# Fitting an antibody Fv to BamE

The surface covered by this antibody Fv lay across loops, β-strands and short stretches of helix on the outer membrane protein assembly factor BamE of *Psychrobacter arcticus*. It offered a mixture of exposed backbone, nonpolar patches and polar side chains. All structures were computed, and each mutation's effect was inferred from the predicted interface rather than measured.

BamE sequence: SVYKIDLPQGTPITQTQAQKLQVGMNQNQVLYILGSPAIRDTLEPNRWDYIYDYQAGTEARRKGIADVKNASQHLKVYFDNNGIVTGIQGLESLPK

Starting Fv: VH: QITLKESGPTLVKPTQTLTLTCTVSGFSLTDYAVHWIRQPPGKALEWLGVITGIDFKRYNAAFMSRLTITKDNSKNQVVLTMNNMDPVDTATYYCARSSPRTNYLDYWGQGTLVTVSS VL: DIQMTQSPSSLSASVGDRVTITCKASQDILNMLAWYQQKPGKAPKLLIYDADTRATGVPDRFSGSGYGTDFTFTISSLQPEDIATYFCQQYFELPLTFGQGTKLEIK

Co-folded model of the target and the binder:
């Protein structure tokens, strides 16, 4: 089987980028600041998820090197039914 | 120290325009949002509106025809203007802030009672 | 608009008692609910945000839980200084809306 690989999935959103978000922004403003979300649940149109998950790959595990950045980085952006940001959560989980 | 303080008249006659000023300290109006909320005597809190650091504004639909919120970032002031006051508008008026990323209200002013009567 | 229904409307309890107040939203608000304490003649003070997270400086006896439409606020051991009105607020959407409040008294 293919165990986890030492390749970051996507470019992580930083705390500095996320701090530019504000309640009251529309979806286009969020896209301008963060880009498209990596995962978008079409059944949850009022929430965009920006997830970055990096784990040590097979090579690092064979050498006994623990995943030093196995962090569940998860920024959630919530919108009302008119596409206006009502809340942002998970900023603290992002790299500085 | 973070503070918000409401100032303005405490007695207003029916049909007159109410102007209240929220003076803030310890944070920047270019970052934090300021909300206006009122509480009629013995009744629940009523949200009136918000102005955010990026000048996004929203007003409660029940009041939007007669309500204006403005701010002066350099003076640390947010101003509520409410036209055509009526005795039912008698309430304690508060300003309160929220962070740029959420709408819960972490600091409130002490409030000012505004009485509307002839 | 999202209606917030709070119960009970008033409550009397003894020092040391566990106190529970509930708040029900008319629609799903996720965890976007805050609890406030308002002492007579004073401004509200934020106690809990995101349904279960205590604001800075808030004693451990205050807690919250819930998700979706049903939320609970608990004081684990009532103290004399906890006499106040407590109310919830949703911030899932604008306009922000508040519960009617629960007046808490000490026997």
């Amino acid at each position: 089987s293919v165990y986890k690989i030492d390749l970051p999935q996507g470019t992580p959103i930083t705390q500095t980028q996320a701090q530019k978000l504000q309640v009251g922004m529309n979806q286009n403003q969020v896209l301008y600041i963060l880009g498209s979300p990596a995962i978008r649940d079409t059944l949850e149109p009022n929430r965009w998820d920006y997830i970055y998950d990096y784990q040590a790959g097979t090579e690092a595990r064979r050498k006994g090197i623990a995943d030093v950045k196995n962090a569940s980085q998860h920024l959630k952006v919530y919108f009302d039914n008119n596409g206006i940001v009502t809340g942002i959560q998970g900023l603290e989980s992002l790299p500085k | 120290q973070i503070t918000l303080k409401e100032s303005g008249p405490t007695l207003v006659k029916p049909t007159q325009t109410l102007t209240l000023t929220c003076t803030v300290s310890g944070f920047s109006l270019t970052d934090y949002a300021v909300h206006w909320i009122r509480q009629p005597p013995g009744k629940a809190l009523e949200w009136l509106g918000v102005i955010t650091g990026i000048d996004f504004k929203r007003y409660n639909a029940a009041f939007m025809s007669r309500l204006t919120i403005t701010k002066d970032n350099s003076k640390n002031q947010v101003v509520l203007t409410m036209n055509n006051m009526d005795p039912v508008d008698t309430a304690t008026y508060y300003c309160a802030r929220s962070s740029p990323r959420t709408n819960y209200l972490d600091y409130w002013g002490q409030g000012t009672l505004v009485t509307v009567s002839s | 608009d999202i209606q917030m229904t709070q119960s009970p409307s008033s409550l009397s309890a003894s020092v040391g008692d566990r106190v529970t107040i509930t708040c029900k939203a008319s629609q799903d608000i996720l965890n976007m609910l805050a609890w406030y304490q308002q002492k007579p003649g004073k401004a509200p003070k934020l106690l809990i945000y995101d349904a279960d997270t205590r604001a800075t400086g808030v004693p451990d006896r205050f807690s919250g839980s819930g998700y979706g439409t049903d939320f609970t606020f608990t004081i684990s051991s009532l103290q004399p200084e906890d006499i106040a009105t407590y109310f919830c607020q949703q911030y899932f959407e604008l306009p922000l809306t508040f519960g009617q409040g629960t007046k808490l008294e000490i026997k």

Numbering is sequential along each chain. Antibody residues carry the prefix VH or VL, and unprefixed residues belong to BamE.

In the starting model, CDR-H3 formed backbone hydrogen bonds from VH P100 to V23 and from VH R101 to I88. VH I54 and VH F56 covered the Q22–M25 loop, while VL L30 and VL M32 rested against Y78. This design served as the first running best.

## Trial 1

The VH F56N, VL M32T and VL F92S mutant looked like a step backward in the prediction. No reliable pose emerged. Smaller polar side chains may have sacrificed the packing of VH F56 against G24 and I84, and of VL M32 against Y78.

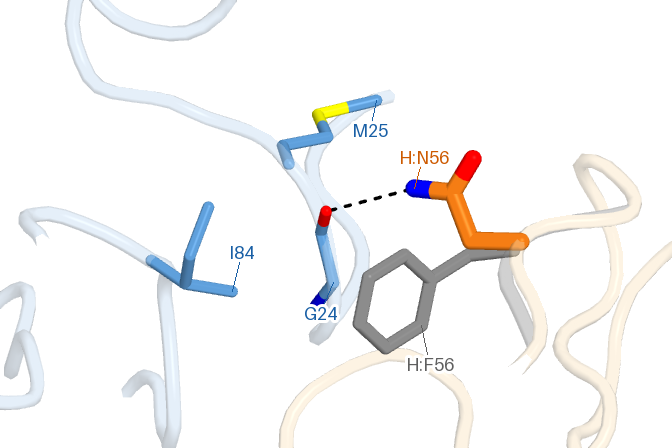
VH F56N beside G24, M25 and I84, with the old side chain gray, the new one orange and BamE residues blue. These views use one predicted model apiece and draw its polar contacts as dashes; the text follows the consensus of the predictions, so the two can differ.

## Trial 2

With VH I54F and VH T102N, predicted affinity was neither raised nor lowered. The phenylalanine kept contact with M25 and bonded to Q22 through its backbone, while the asparagine reached the I88 backbone. These added hydrogen bonds brought no evident benefit, and the pair was set aside.

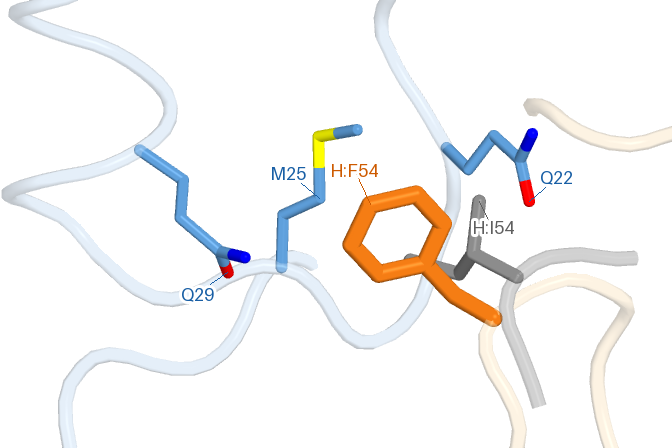
VH I54F beside Q22, M25 and Q29.

## Trial 3

The binding prediction for VH P100N was a loss. Proline had lain against Q22 and paired with the V23 backbone, whereas the mutant could not be placed confidently. Asparagine may have supported this part of CDR-H3 poorly.

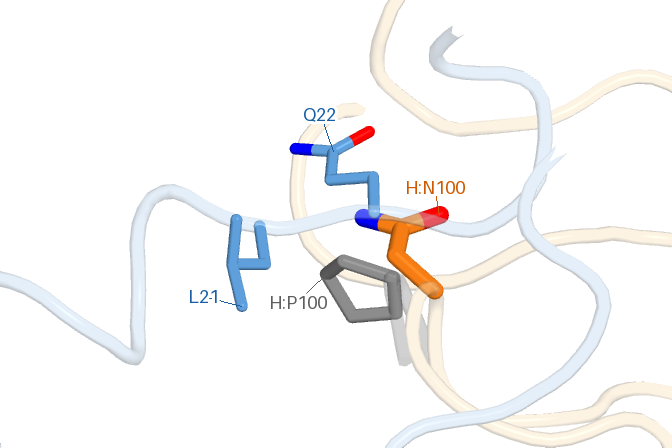
VH P100N beside L21 and Q22.

## Trial 4

Modelled together, VH I54F and VH P100R looked like a slight improvement. The larger ring covered G24 as well as Q22 and M25, and arginine preserved proline's contacts. Nearby, VH R101 exchanged its hydrogen bond to Q19 for a salt bridge with E92. Both mutations entered the running best.

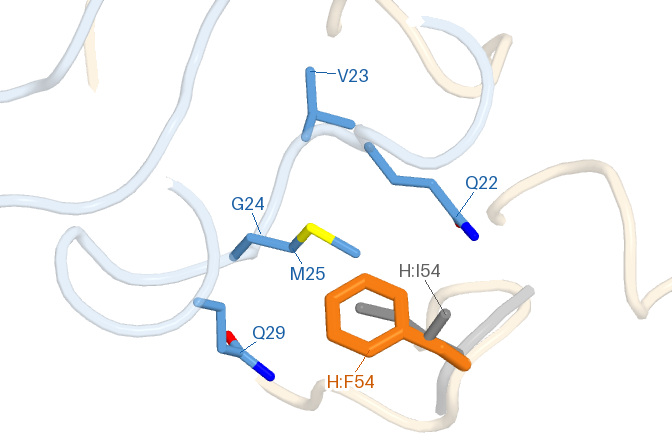
VH I54F beside the Q22–M25 loop and Q29.

## Trial 5

Combining VH R101I, VH T102N and VL M32F lowered predicted affinity. Isoleucine packed among L21, I88 and L91 but lost the E92 salt bridge and the I88 backbone bond. Asparagine bonded to that backbone instead, and phenylalanine extended from Y78 to G87 and Q89. Lost CDR-L3 contacts with N46, D80 and T86 may have outweighed these additions.

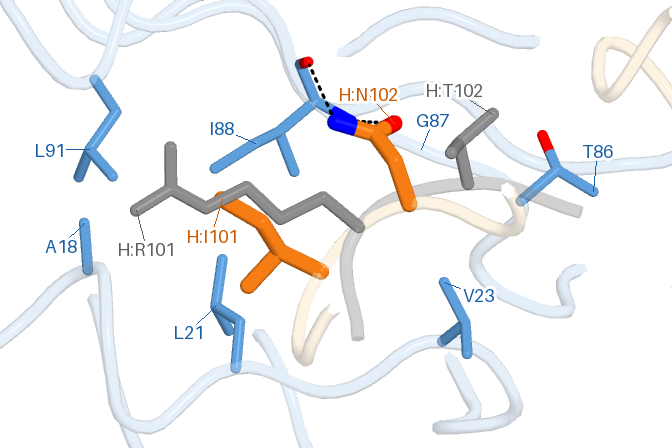
VH R101I and VH T102N near L21, V23, I88 and L91.

## Trial 6

For VH S99L, VH T102S and VL E93Y, the computed result was a large loss. The original VH residues had only grazed BamE, and VL E93 had touched D80. Without a dependable new pose, the contacts could not explain the drop.

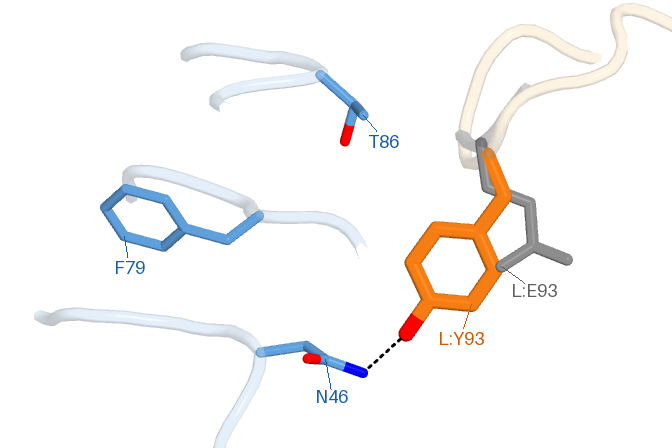
VL E93Y near N46, F79 and T86, with the old binder laid onto the new pose.

## Trial 7

The VH R101G and VL E93R mutant was predicted to be a long step backward, and its placement was uncertain. Glycine removed a side chain that had engaged I88, L91 and E92, and may have loosened the loop. The VL charge reversal could also have contributed.

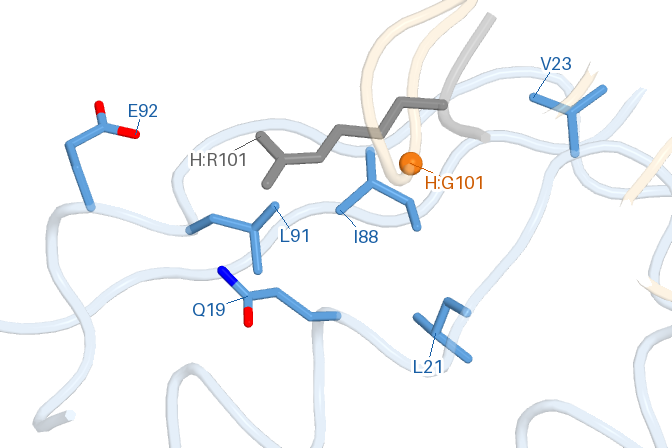
VH R101G beside I88, L91 and E92.

## Trial 8

Together, VH R58Y, VH R100N and VL E93L sharply lowered expected affinity. No trustworthy pose showed what became of the former contacts with Q22, V23 and D80. The asparagine was a suspect, given trial 3, but was not isolated here.

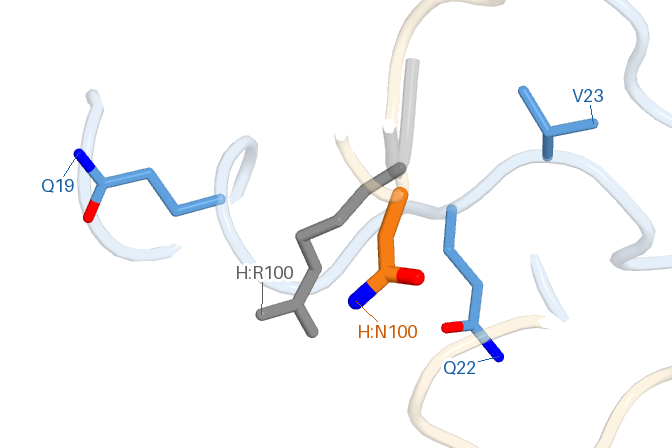
VH R100N beside Q19, Q22 and V23.

## Trial 9

The binding prediction for VH F56Y with VH R101I was a slight loss. Tyrosine stayed against G24 and added a hydrogen bond to Q29, while isoleucine held I88 and L91 without the E92 salt bridge. VH F54 lost its packing against G24 and M25.

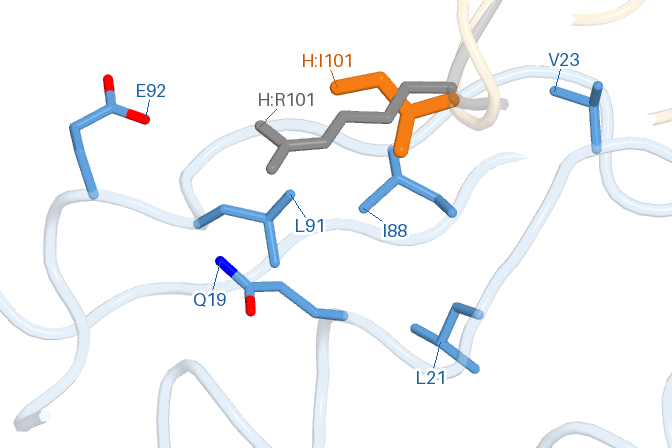
VH R101I among L21, I88, L91 and E92.

## Trial 10

Modelled alone, VH R101I looked neutral and was not retained. It kept the I88 backbone bond and the packing against I88 and L91, suggesting that the salt bridge was dispensable. The losses in trials 5 and 9 therefore probably involved the accompanying mutations.

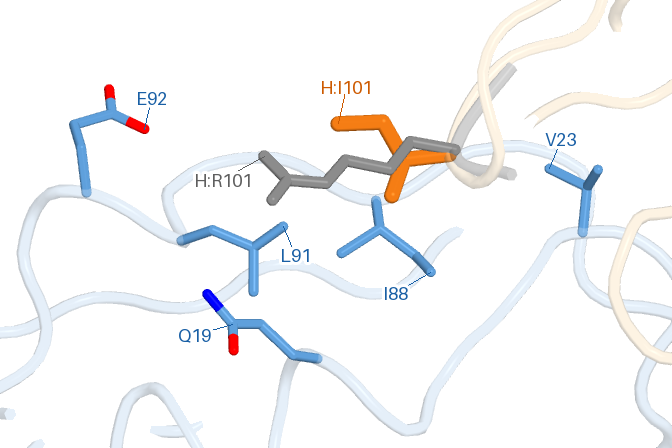
VH R101I beside V23, I88, L91 and E92.

## Trial 11

Relative to the running best, VH R100P with VH N103L raised predicted affinity. Proline made the same contacts as arginine, whereas leucine settled against V23 and T86, which asparagine had scarcely reached. Burial of this nonpolar patch was a plausible cause, although leucine was not tested alone. Both mutations were carried forward.

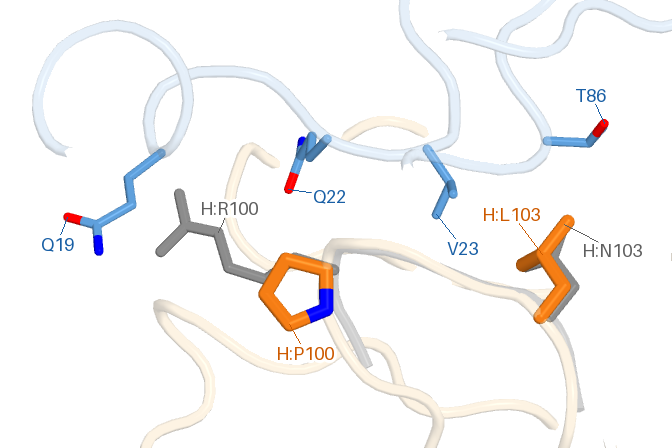
VH R100P and VH N103L beside Q22, V23 and T86.

## Trial 12

The VH F56Y, VH P100R and VH T102N mutant looked like an improvement in the model and became the running best. Tyrosine moved from G24 to pack against D80, N82 and I84, hydrogen-bonding to D80 and N82. Arginine bonded to Q22 while keeping the V23 pairing, and asparagine replaced threonine's marginal contacts with bonds to Q89 and the I88 backbone.

The tyrosine and asparagine had each appeared in discarded variants, so their value may have depended on their neighbours.

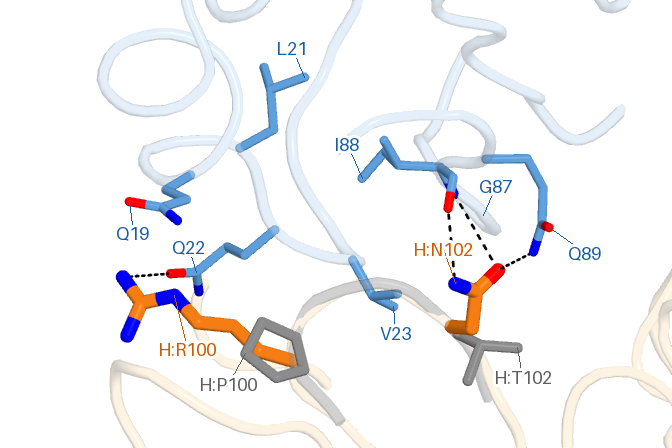
VH P100R and VH T102N beside Q22, V23, I88 and Q89.

## Trial 13

Introducing VH R100K, VH R101T and VL M32F left predicted affinity about level, and the running best stood. Lysine maintained contact with Q22 and V23. Threonine held I88 but gave up L91 and the bonds that VH R101 by now made to the Q19 and L21 backbones. Phenylalanine added packing against Y78, so gains and losses may have cancelled.

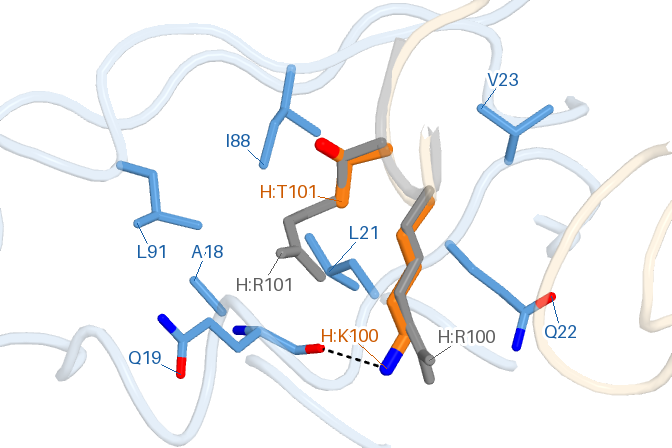
VH R101T and VH R100K near Q19, Q22, I88 and L91.

## Trial 14

For VH R100S with VL D50Y, the computed result was a large loss. Serine kept the V23 backbone bond but lost Q22. Tyrosine pressed against Q89, which aspartate had only brushed, and bonded to the I88 backbone. The Fv shifted, perhaps to accommodate the ring.

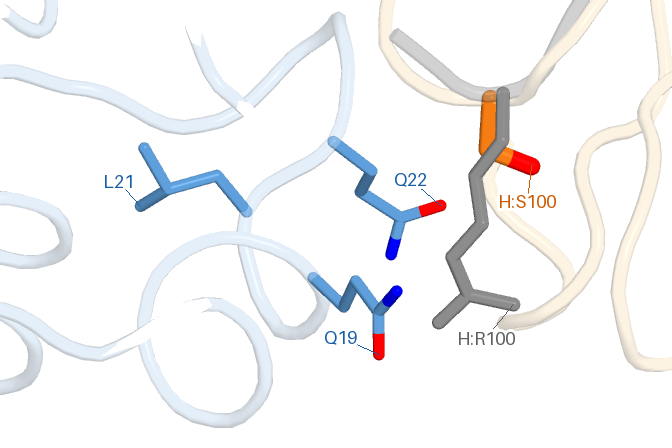
VH R100S beside Q19, L21 and Q22.

## Trial 15

The VH Y56L, VH R101L and VL D50L mutant looked far worse in the prediction. VH L56 left D80 and N82 for the Q22–M25 loop, VH L101 lacked arginine's bonds to Q19 and L21, and VL L50 lay against Q89. Nonpolar packing apparently could not replace the lost hydrogen bonds.

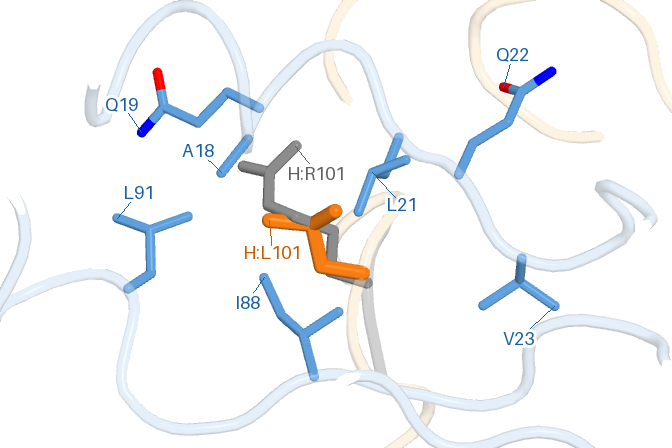
VH R101L among Q19, L21, I88 and L91.

## Trial 16

On its own, VH R101W lowered predicted affinity. Tryptophan retained the L21 and I88 hydrogen bonds but not the one to Q19. Because VH F54, VH Y56 and VH R100 also lost contacts, the rigid indole may have disturbed the surrounding fit.

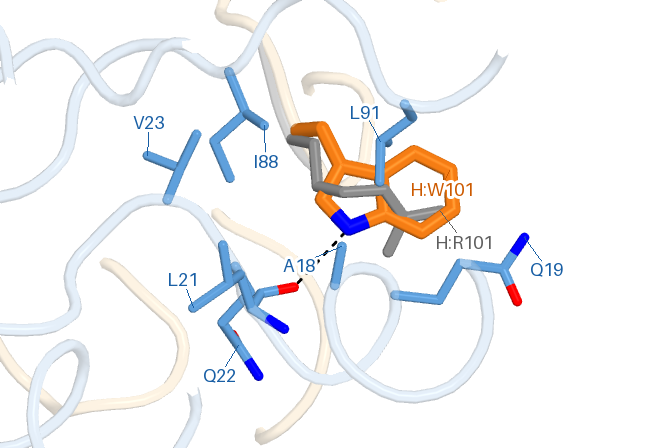
VH R101W among Q19, L21, I88 and L91.

## Trial 17

The binding prediction for VL L30D was a gain, and the mutation joined the running best. Leucine had simply rested against Y78. Aspartate hydrogen-bonded to it and formed a salt bridge with K76, suggesting that a carboxylate suited this lysine–tyrosine pair. VL N31 and VL D50 also gained bonds to Q89.

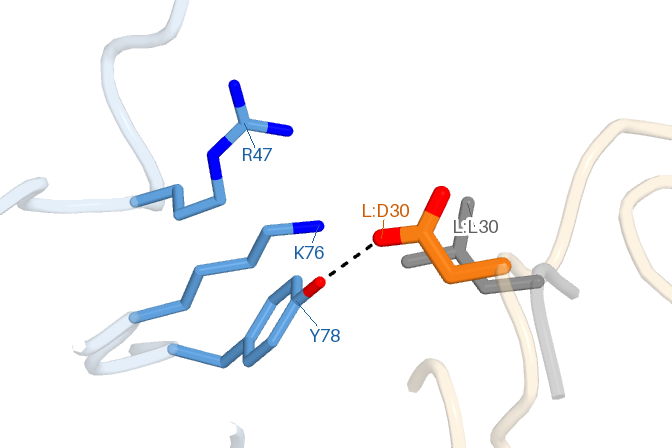
VL L30D beside R47, K76 and Y78.

## Trial 18

Modelled together, VH T52R, VH R101M and VH N102H looked like a major setback. The new arginine traded threonine's G24 contact for bonds to Q22 and V23. Methionine lacked the bonds to Q19 and L21, and histidine lost those to I88 and Q89. The pose shifted, possibly because CDR-H3 was less well anchored.

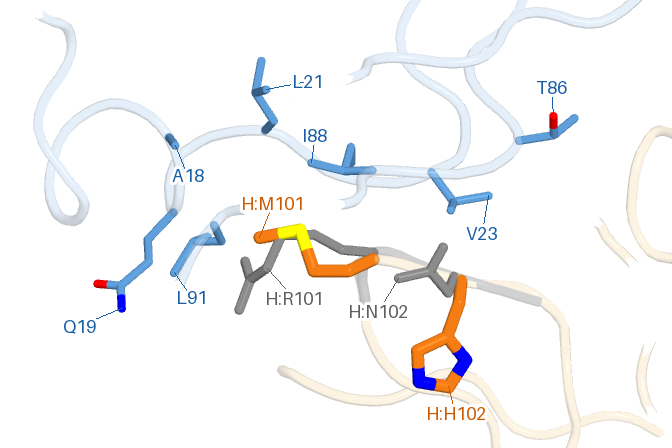
VH R101M and VH N102H near Q19, V23, T86 and I88.

## Trial 19

With VH Y56R, VH R58Y and VL M32T, predicted affinity fell steeply. VH R56 kept only the I84 contact, VH Y58 replaced a salt bridge to D80 with a hydrogen bond and packing, and VL T32 no longer reached Q89. Disruption of the polar network around D80 and N82 probably contributed.

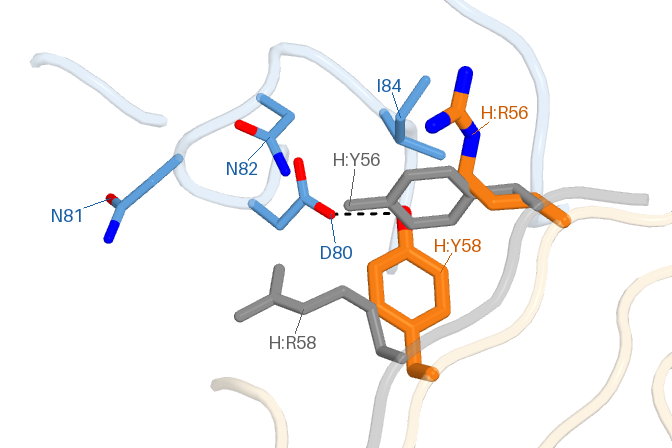
VH Y56R and VH R58Y beside D80, N81, N82 and I84.

## What BamE wanted from a binder

The overall best design came from trial 17 and was predicted to bind far better than the start, with a confidently modelled interface. It carried VH I54F, VH F56Y, VH P100R, VH T102N, VH N103L and VL L30D.

Final Fv: VH: QITLKESGPTLVKPTQTLTLTCTVSGFSLTDYAVHWIRQPPGKALEWLGVITGFDYKRYNAAFMSRLTITKDNSKNQVVLTMNNMDPVDTATYYCARSSRRNLYLDYWGQGTLVTVSS VL: DIQMTQSPSSLSASVGDRVTITCKASQDIDNMLAWYQQKPGKAPKLLIYDADTRATGVPDRFSGSGYGTDFTFTISSLQPEDIATYFCQQYFELPLTFGQGTKLEIK

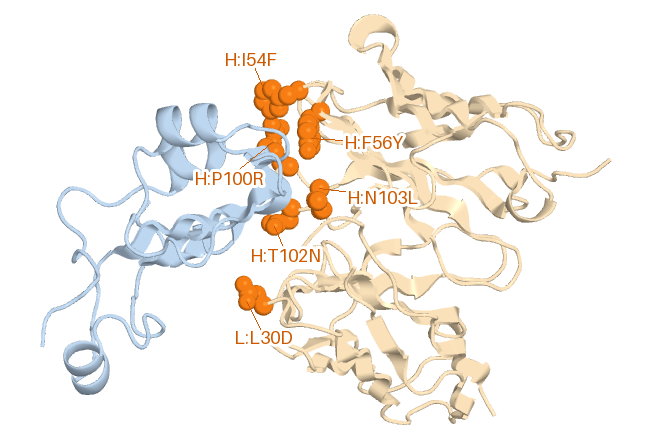
The final complex, with BamE pale blue, the Fv pale orange and side chains that differ from the start as orange spheres.

The predictions favored a CDR-H3 that paired with the V23 and I88 backbones. At VH 100, arginine, proline and lysine all reached Q22. VH 101 packed against I88, with arginine retained and isoleucine tolerated. The best combination added a hydrogen-bonding asparagine at VH 102 and a nonpolar leucine at VH 103, over V23 and T86.

Around that core, the models favored an aromatic ring at VH 54 against the Q22–M25 loop, tyrosine at VH 56 facing D80 and N82, arginine at VH 58 paired with D80, and aspartate at VL 30 facing K76 and Y78. Of the retained mutations, only that aspartate was tested alone.

The predictions disfavored asparagine at VH 100 and tryptophan at VH 101. Less certainly, since these came in combinations, they also argued against serine at VH 100, glycine at VH 101, bulky replacements at VH 52, VH 99 or VL 50, and dismantling the polar contacts with D80 and N82.